User: The target is UPF0248 protein DRO40_01390 from Thermoprotei, possibly a single domain of it: MGRRRGDIEKWLRKIMWGSDKSKYIVYIRHRSLEGVEDLKPIYGEEIDDIRHGYIITGGEYIPFHRVIEIRDKNGNIVYKRKKLL

The starting binder is a nanobody: EVQLVESGGGLVRAGGSLRLSCAASLRTSGIRIESMGWFRQDPGKEREFVAAIYWSGGSTSYPDSVKGRFTISKDNARNAVYLQMNNLKPEDTAVYYCAVLALVRADLSLDYYWGQGTQVTVSS

A model of the two together, with the target as the first chain:
Amino acid sequence: MGRRRGDIEKWLRKIMWGSDKSKYIVYIRHRSLEGVEDLKPIYGEEIDDIRHGYIITGGEYIPFHRVIEIRDKNGNIVYKRKKLL
Amino acid sequence: EVQLVESGGGLVRAGGSLRLSCAASLRTSGIRIESMGWFRQDPGKEREFVAAIYWSGGSTSYPDSVKGRFTISKDNARNAVYLQMNNLKPEDTAVYYCAVLALVRADLSLDYYWGQGTQVTVSS
Repeated sequence: MGRRRGDIEKWLRKIMWGSDKSKYIVYIRHRSLEGVEDLKPIYGEEIDDIRHGYIITGGEYIPFHRVIEIRDKNGNIVYKRKKLL
Repeated sequence: EVQLVESGGGLVRAGGSLRLSCAASLRTSGIRIESMGWFRQDPGKEREFVAAIYWSGGSTSYPDSVKGRFTISKDNARNAVYLQMNNLKPEDTAVYYCAVLALVRADLSLDYYWGQGTQVTVSS
């Protein structure tokens, strides 16, 4: 079933076409220059488009599977990737 | 882990002002501050969000109940945040908790760390 992939796409579309995308922060998996795994914030107002499984921000294409968590700016978790580890 | 030291609470008459301060000490190198802020709690109720400031870019957030009256600011060099509370009302009486949303790199989780709380009492 593809319903779990639909959850992240549903939330990203809500952010893009909802009331105010500036209310949300998308955290993606990111590797620092030192090679350390990290989470990079993408603020909702920085998202230009959502297309074909990608977030487009500042000319960069970020695949949905890199999204770990989405929070509103009050700190509430609105989406969290399930870890089967 | 993160340790938080809060100060600035007290008793004030309605219409008055207080400034809360909170400093974070990062005890390990695997933790990065994402945001800092304030929550408050009335007896018998859940903690209520009051204010947050994000470490990258300085974006702020407030609920309608405090907008225009409370201002959060930060000092990155000190890992500190401040809450200026103006035009205080009796319903602002609560224990105020400093909160840090921090990344724990070992498992890539964002977790809250909390202070011990400081009492704010607003008398009419």

Where does it sit?

Advisor: Mainly across the target's strands, including Tyr27, Asp38, Leu39 and Arg71, and against the loop carrying Lys73 and Asn74. Numbering is sequential along each chain, not by an antibody scheme. All structures and binding effects here are computed, and none has been tested experimentally.

User: Each variant is built on the baseline, the best design so far. What would you expect binder mutations Tyr54Gln and Ser56Asp to do together?

Advisor: They are predicted to weaken binding greatly. In CDR2, Tyr54 packs against target Ile25 and Lys73 and hydrogen-bonds to the Lys73 backbone, while Ser56's backbone bonds to target Tyr43. The variant has no reliable pose. Losing the ring or adding charge could be responsible, and both mutations are dropped.

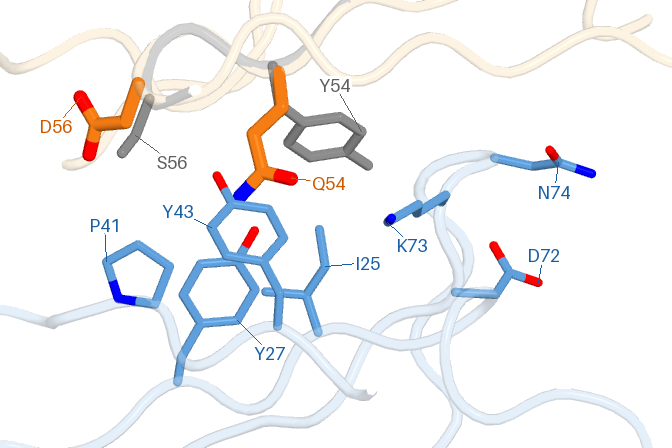
Tyr54Gln and Ser56Asp overlaid on the baseline pose near Ile25, Tyr43 and Lys73, with old side chains gray, new ones orange and target residues blue. In every panel, a dashed line is a polar contact in that particular model; the discussion ignores those that don't recur across predictions.

User: What is predicted for Tyr54Phe with Asp107Glu?

Advisor: Improvement. Phe54 gives up the hydrogen bond but packs on target Tyr43 as well as Ile25 and Lys73. CDR3 residue 107 only grazes target Lys83 either way. The ring's added packing is a plausible cause, though not isolated. Both mutations enter the baseline.

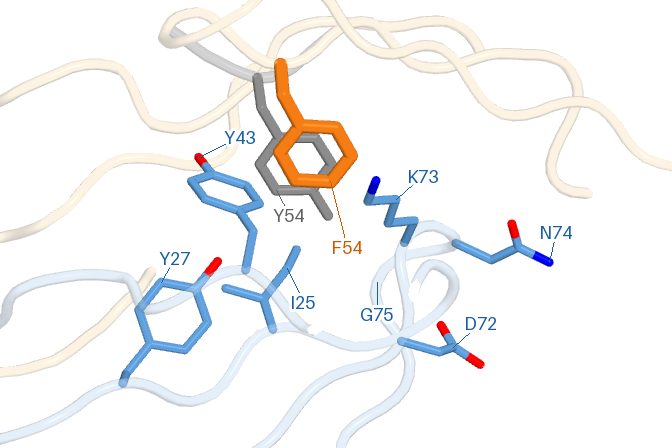
Tyr54Phe beside target Ile25, Tyr43 and Lys73.

User: Relative to that baseline, would Arg32Gly be expected to raise or lower binding?

Advisor: Lower it, most likely. Arg32 in CDR1 forms a salt bridge with target Asp38 and a hydrogen bond to the Leu39 backbone. Glycine has no side chain for either job, and the binder's placement becomes uncertain. Arg32 stays.

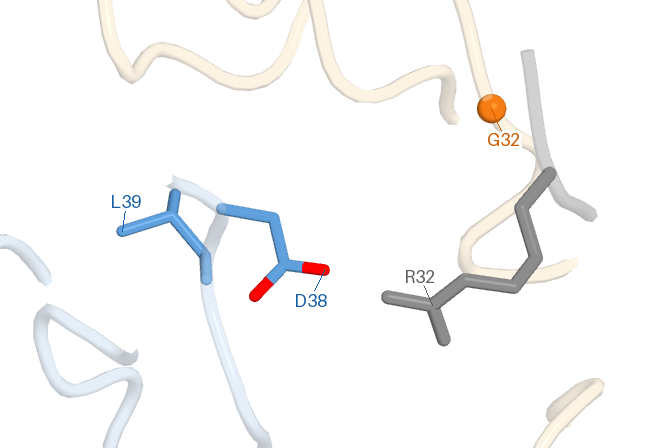
Arg32Gly near target Asp38 and Leu39.

User: What does Leu108Ile do?

Advisor: It sharply weakens predicted binding. Leu108 in CDR3 lies against target Glu37, Asp38 and Leu39, whereas the variant finds no convincing pose. Isoleucine is similarly hydrophobic but branches nearer the backbone, so shape probably matters here. Leucine remains.

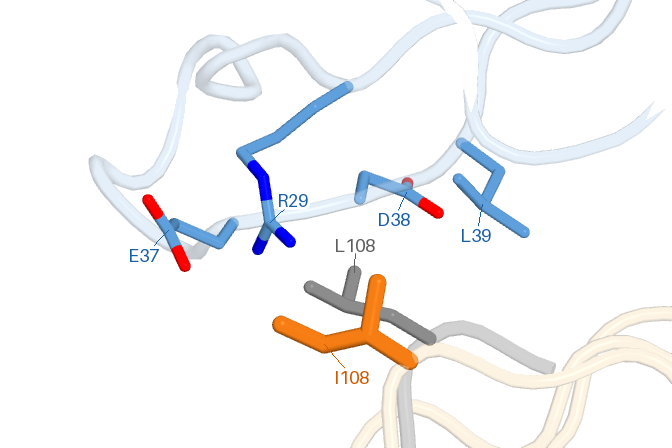
Leu108Ile beside target Glu37, Asp38 and Leu39.

User: What consequence does Tyr112Ser have?

Advisor: Modelled binding becomes weaker, so Tyr112 is kept. This CDR3 ring only brushes target Arg71, Asn74 and Gly75, and serine makes no lasting contact. Binder Ser59 also loses its hydrogen bond to Lys73, and Leu110 its packing on Arg71, suggesting that the ring supports other contacts.

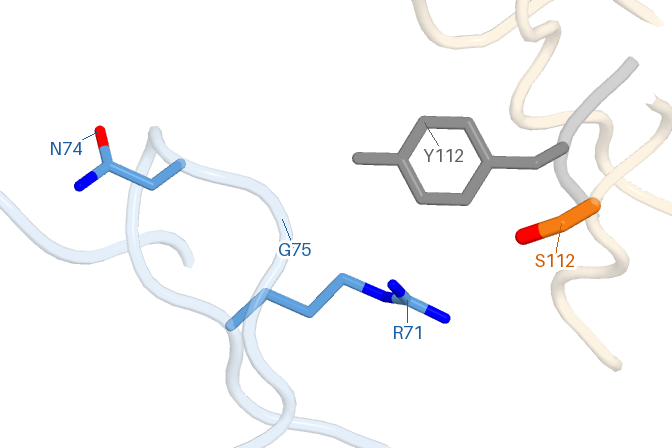
Tyr112Ser near target Arg71, Asn74 and Gly75.

User: Summarise the effect of Ser61Gly with Leu110Ile.

Advisor: Greatly reduced binding is predicted. Ser61 in CDR2 touches target Lys73 and hydrogen-bonds to Asn74, while Leu110 in CDR3 packs on Tyr27 and Arg71. The variant cannot be placed reliably. Either the lost hydroxyl or the altered branching might explain it, and neither mutation is kept.

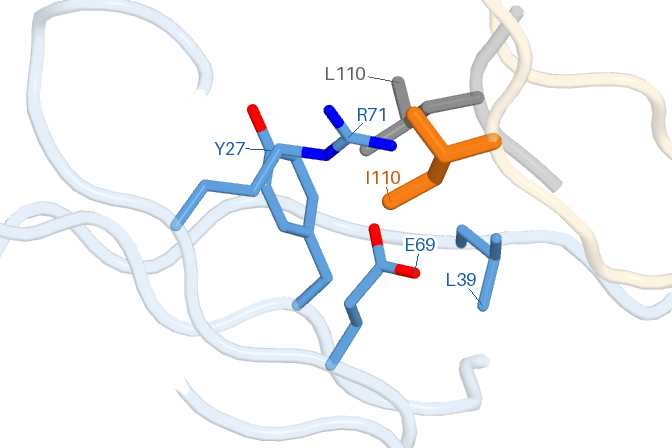
Leu110Ile among target Tyr27, Leu39 and Arg71.

User: What would you expect from Arg105His?

Advisor: Much weaker binding is expected. Arg105 in CDR3 rests against target Asp38 and makes a second salt bridge to it. Histidine is shorter and mostly neutral, so it likely cannot substitute, and no dependable pose emerges. The baseline stands.

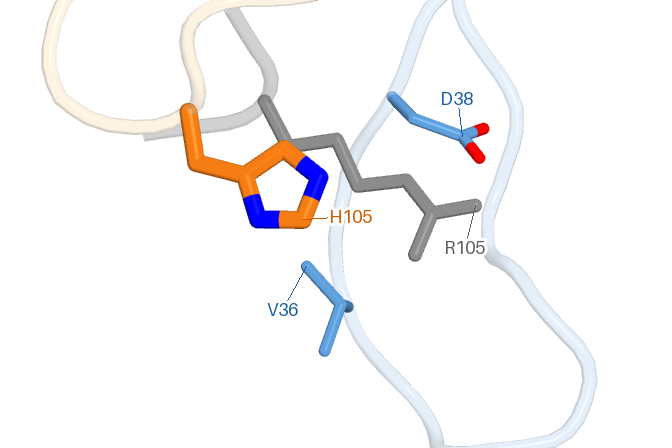
Arg105His near target Val36 and Asp38.

User: A verdict on the predicted effect of Ser61Trp?

Advisor: Improvement. Trp61 retains serine's contact with target Lys73 and a hydrogen bond to Asn74, and also reaches Lys23. A broad ring can lie against the hydrocarbon stems of lysines, which may outweigh the loss of binder Ser59's bond to Lys73. Trp61 joins the baseline.

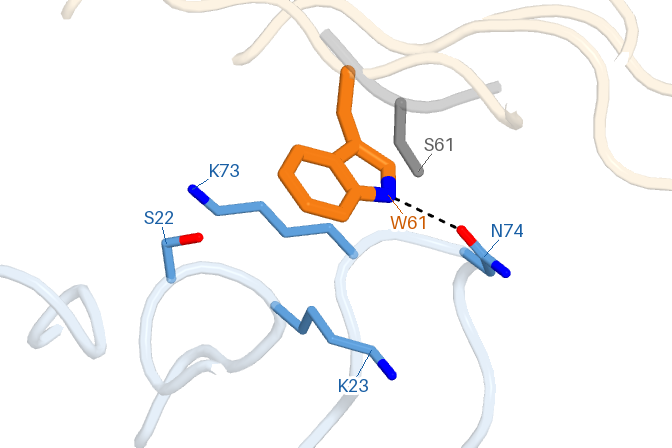
Ser61Trp beside target Lys23, Lys73 and Asn74.

User: Is Arg105Ile predicted to raise binding or lower it?

Advisor: Most likely lower it a great deal. The salt bridge to target Asp38 disappears, and isoleucine merely skims Val36 and Glu37. Binder Glu34 also loses its hydrogen bond to Tyr27. A hydrophobic group seems a poor replacement beside this acidic patch, so arginine stays.

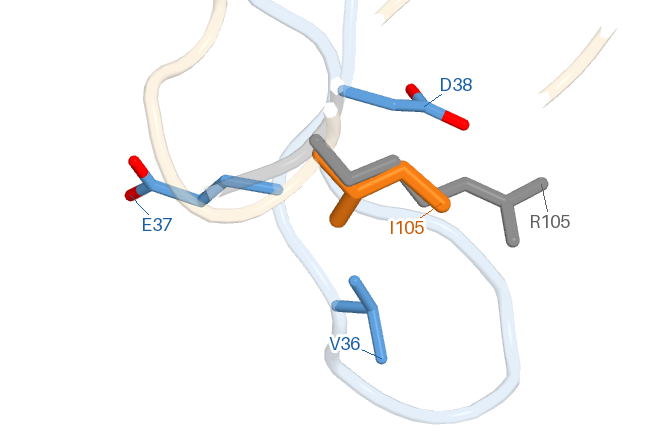
Arg105Ile near target Val36, Glu37 and Asp38.

User: What do Phe54Tyr and Leu101Val do together?

Advisor: They weaken predicted binding severely and are discarded. Phe54 packs on target Ile25, Tyr43 and Lys73, and CDR3's Leu101 on Arg71, but the variant has no trustworthy pose. The starting design accommodates Tyr54, which casts suspicion on the shorter valine without isolating it.

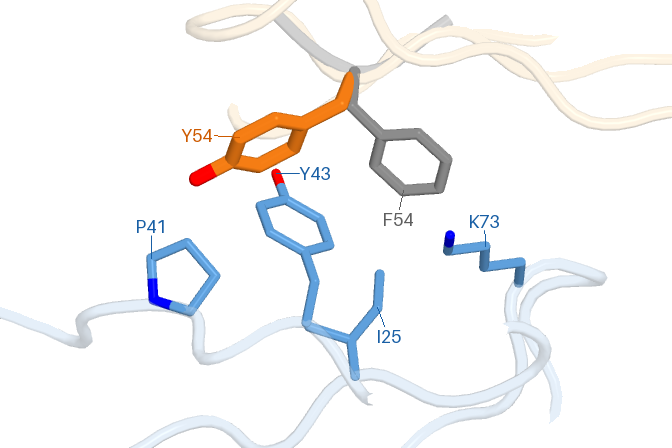
Phe54Tyr overlaid on the baseline pose near target Ile25, Tyr43 and Lys73.

User: What follows from Arg32Asn with Leu110Phe?

Advisor: Computed binding becomes far weaker, with no settled pose. Asparagine lacks Arg32's charge for target Asp38. Phenylalanine may crowd the spot where Leu110 packs on Tyr27, Leu39 and Arg71 and bonds to Arg71 through its backbone. Either could be to blame, and both are dropped.

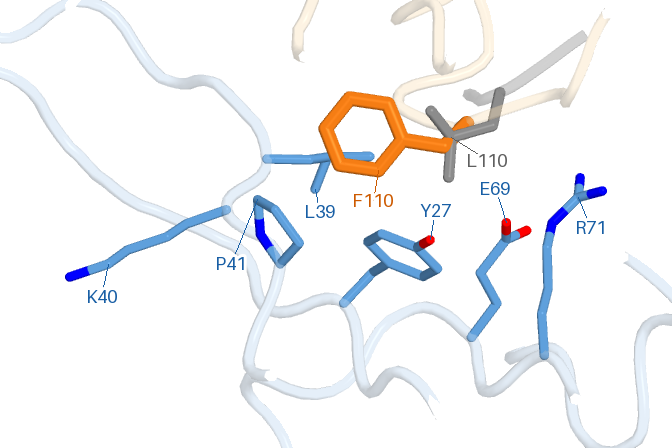
Leu110Phe among target Tyr27, Leu39 and Arg71.

User: Sum up Leu101Glu.

Advisor: Much reduced binding, by prediction. Leu101 packs on target Arg71, and although glutamate could in principle pair with that arginine, no credible pose results. The position may need nonpolar contact more than an opposite charge. Leu101 stays.

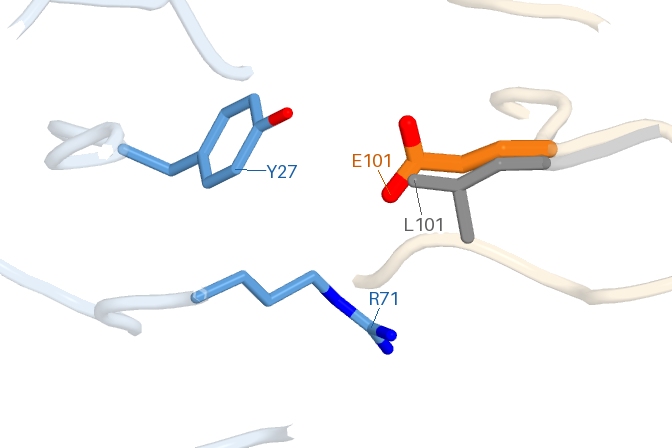
Leu101Glu overlaid on the baseline pose near target Tyr27 and Arg71.

User: What would you expect of Arg105Gly plus Glu107Met?

Advisor: A steep loss of predicted binding. In this baseline, Arg105 pairs with target Asp38 and Glu107's backbone bonds to Lys83. The variant's position is unresolved. Losing arginine fits the other results at 105, but methionine's share is unknown. Neither is carried forward.

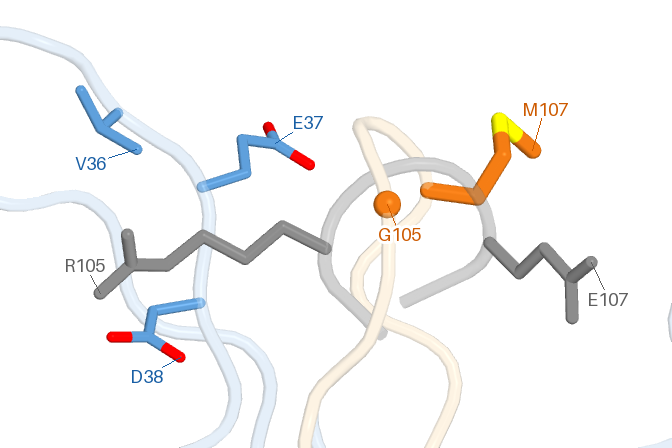
Arg105Gly and Glu107Met overlaid on the baseline pose, with target Val36, Glu37 and Asp38.

User: And Leu110Tyr or two?

Advisor: Steep predicted decline. Leucine fits among target Tyr27, Leu39 and Arg71, while tyrosine yields no reliable placement. Together with the paired variants carrying isoleucine and phenylalanine, this suggests a space particular about size and shape. Leu110 remains.

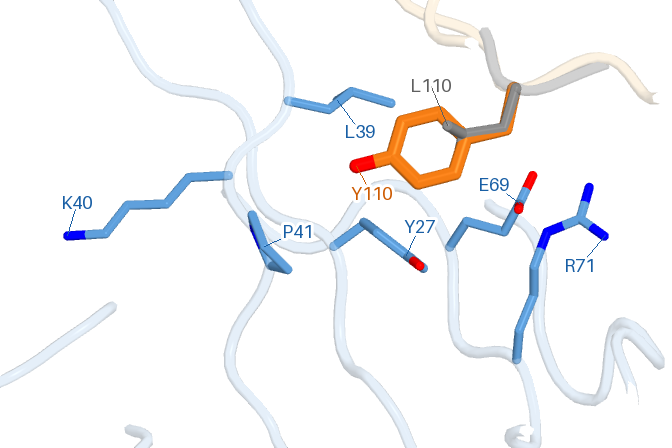
Leu110Tyr overlaid on the baseline pose among target Tyr27, Leu39 and Arg71.

User: Is Trp61His expected to raise or lower binding?

Advisor: Lower it substantially, most likely. Trp61 spans target Lys23 and Lys73 and bonds to Asn74, but histidine leaves the pose in doubt. Its smaller ring may cover the lysines less well, though that cannot explain why the still smaller serine is tolerated. Tryptophan stays.

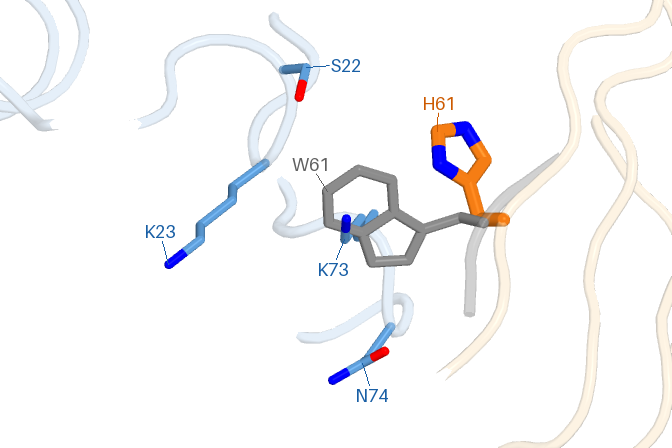
Trp61His near target Lys23, Lys73 and Asn74.

User: What does Gly57Ala do?

Advisor: It strengthens modelled binding. Gly57 in CDR2 has no persistent target contact, whereas alanine packs on Tyr43, and binder Glu34 gains contact with Pro41. The methyl group probably fills a small gap and may steady the loop. Ala57 enters the baseline.

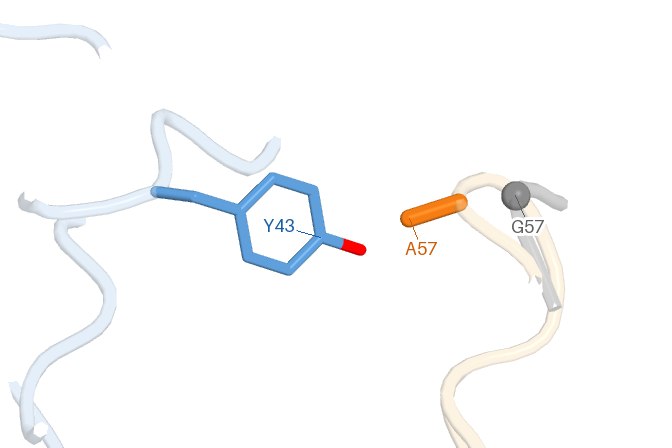
Gly57Ala beside target Tyr43.

User: What is the consequence of Leu108Asp?

Advisor: Predicted binding becomes far weaker, and no clear pose is found. Leucine's packing on target Glu37, Asp38 and Leu39 is traded for a negative charge next to two acids, which plausibly repel it. Leu108 is retained.

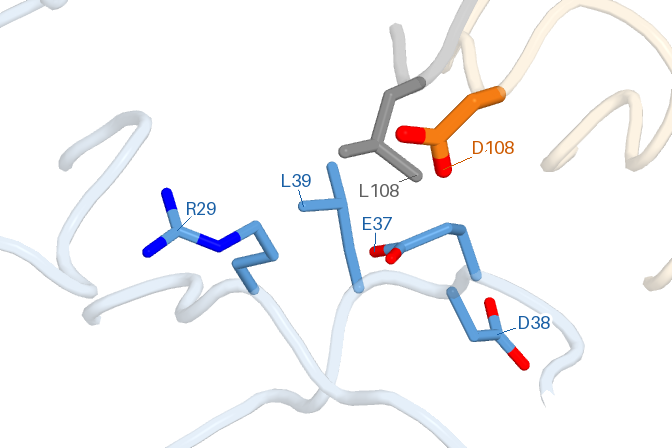
Leu108Asp overlaid on the baseline pose near target Glu37, Asp38 and Leu39.

User: Which design is best overall?

Advisor: The one carrying Tyr54Phe, Gly57Ala, Ser61Trp and Asp107Glu. It is predicted to bind far better than the start, with moderate confidence in its interface.

Its sequence is: EVQLVESGGGLVRAGGSLRLSCAASLRTSGIRIESMGWFRQDPGKEREFVAAIFWSAGSTWYPDSVKGRFTISKDNARNAVYLQMNNLKPEDTAVYYCAVLALVRAELSLDYYWGQGTQVTVSS

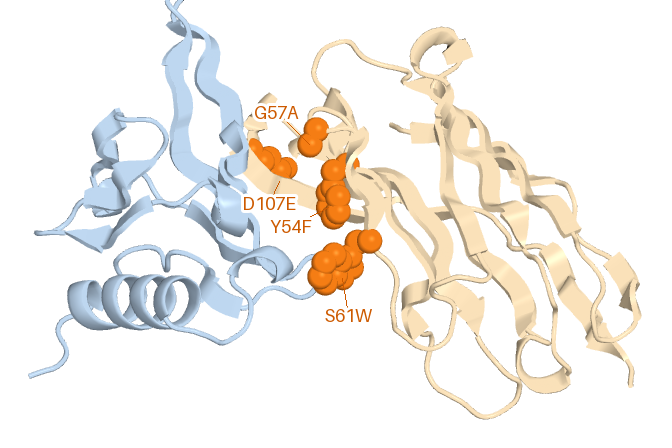
The final complex, with the target pale blue, the binder pale orange and side chains that differ from the start as orange spheres.

User: What does this target want from a binder?

Advisor: The predictions favor arginines at binder positions 32 and 105, both pairing with target Asp38. They favor leucines at 101, 108 and 110, packing over the strands around Tyr27, Leu39 and Arg71, with Tyr112 in apparent support. In CDR2 they favor added packing: an aromatic ring at 54 against Ile25, Tyr43 and Lys73, alanine at 57 against Tyr43, and tryptophan at 61 across Lys23 and Lys73.

They disfavor removing either arginine, putting acids at 101 or 108, and using histidine at 61 or serine at 112. Even hydrophobic replacements, such as isoleucine at 108 or tyrosine at 110, fare badly in the models, so leucine's shape appears to matter alongside its chemistry.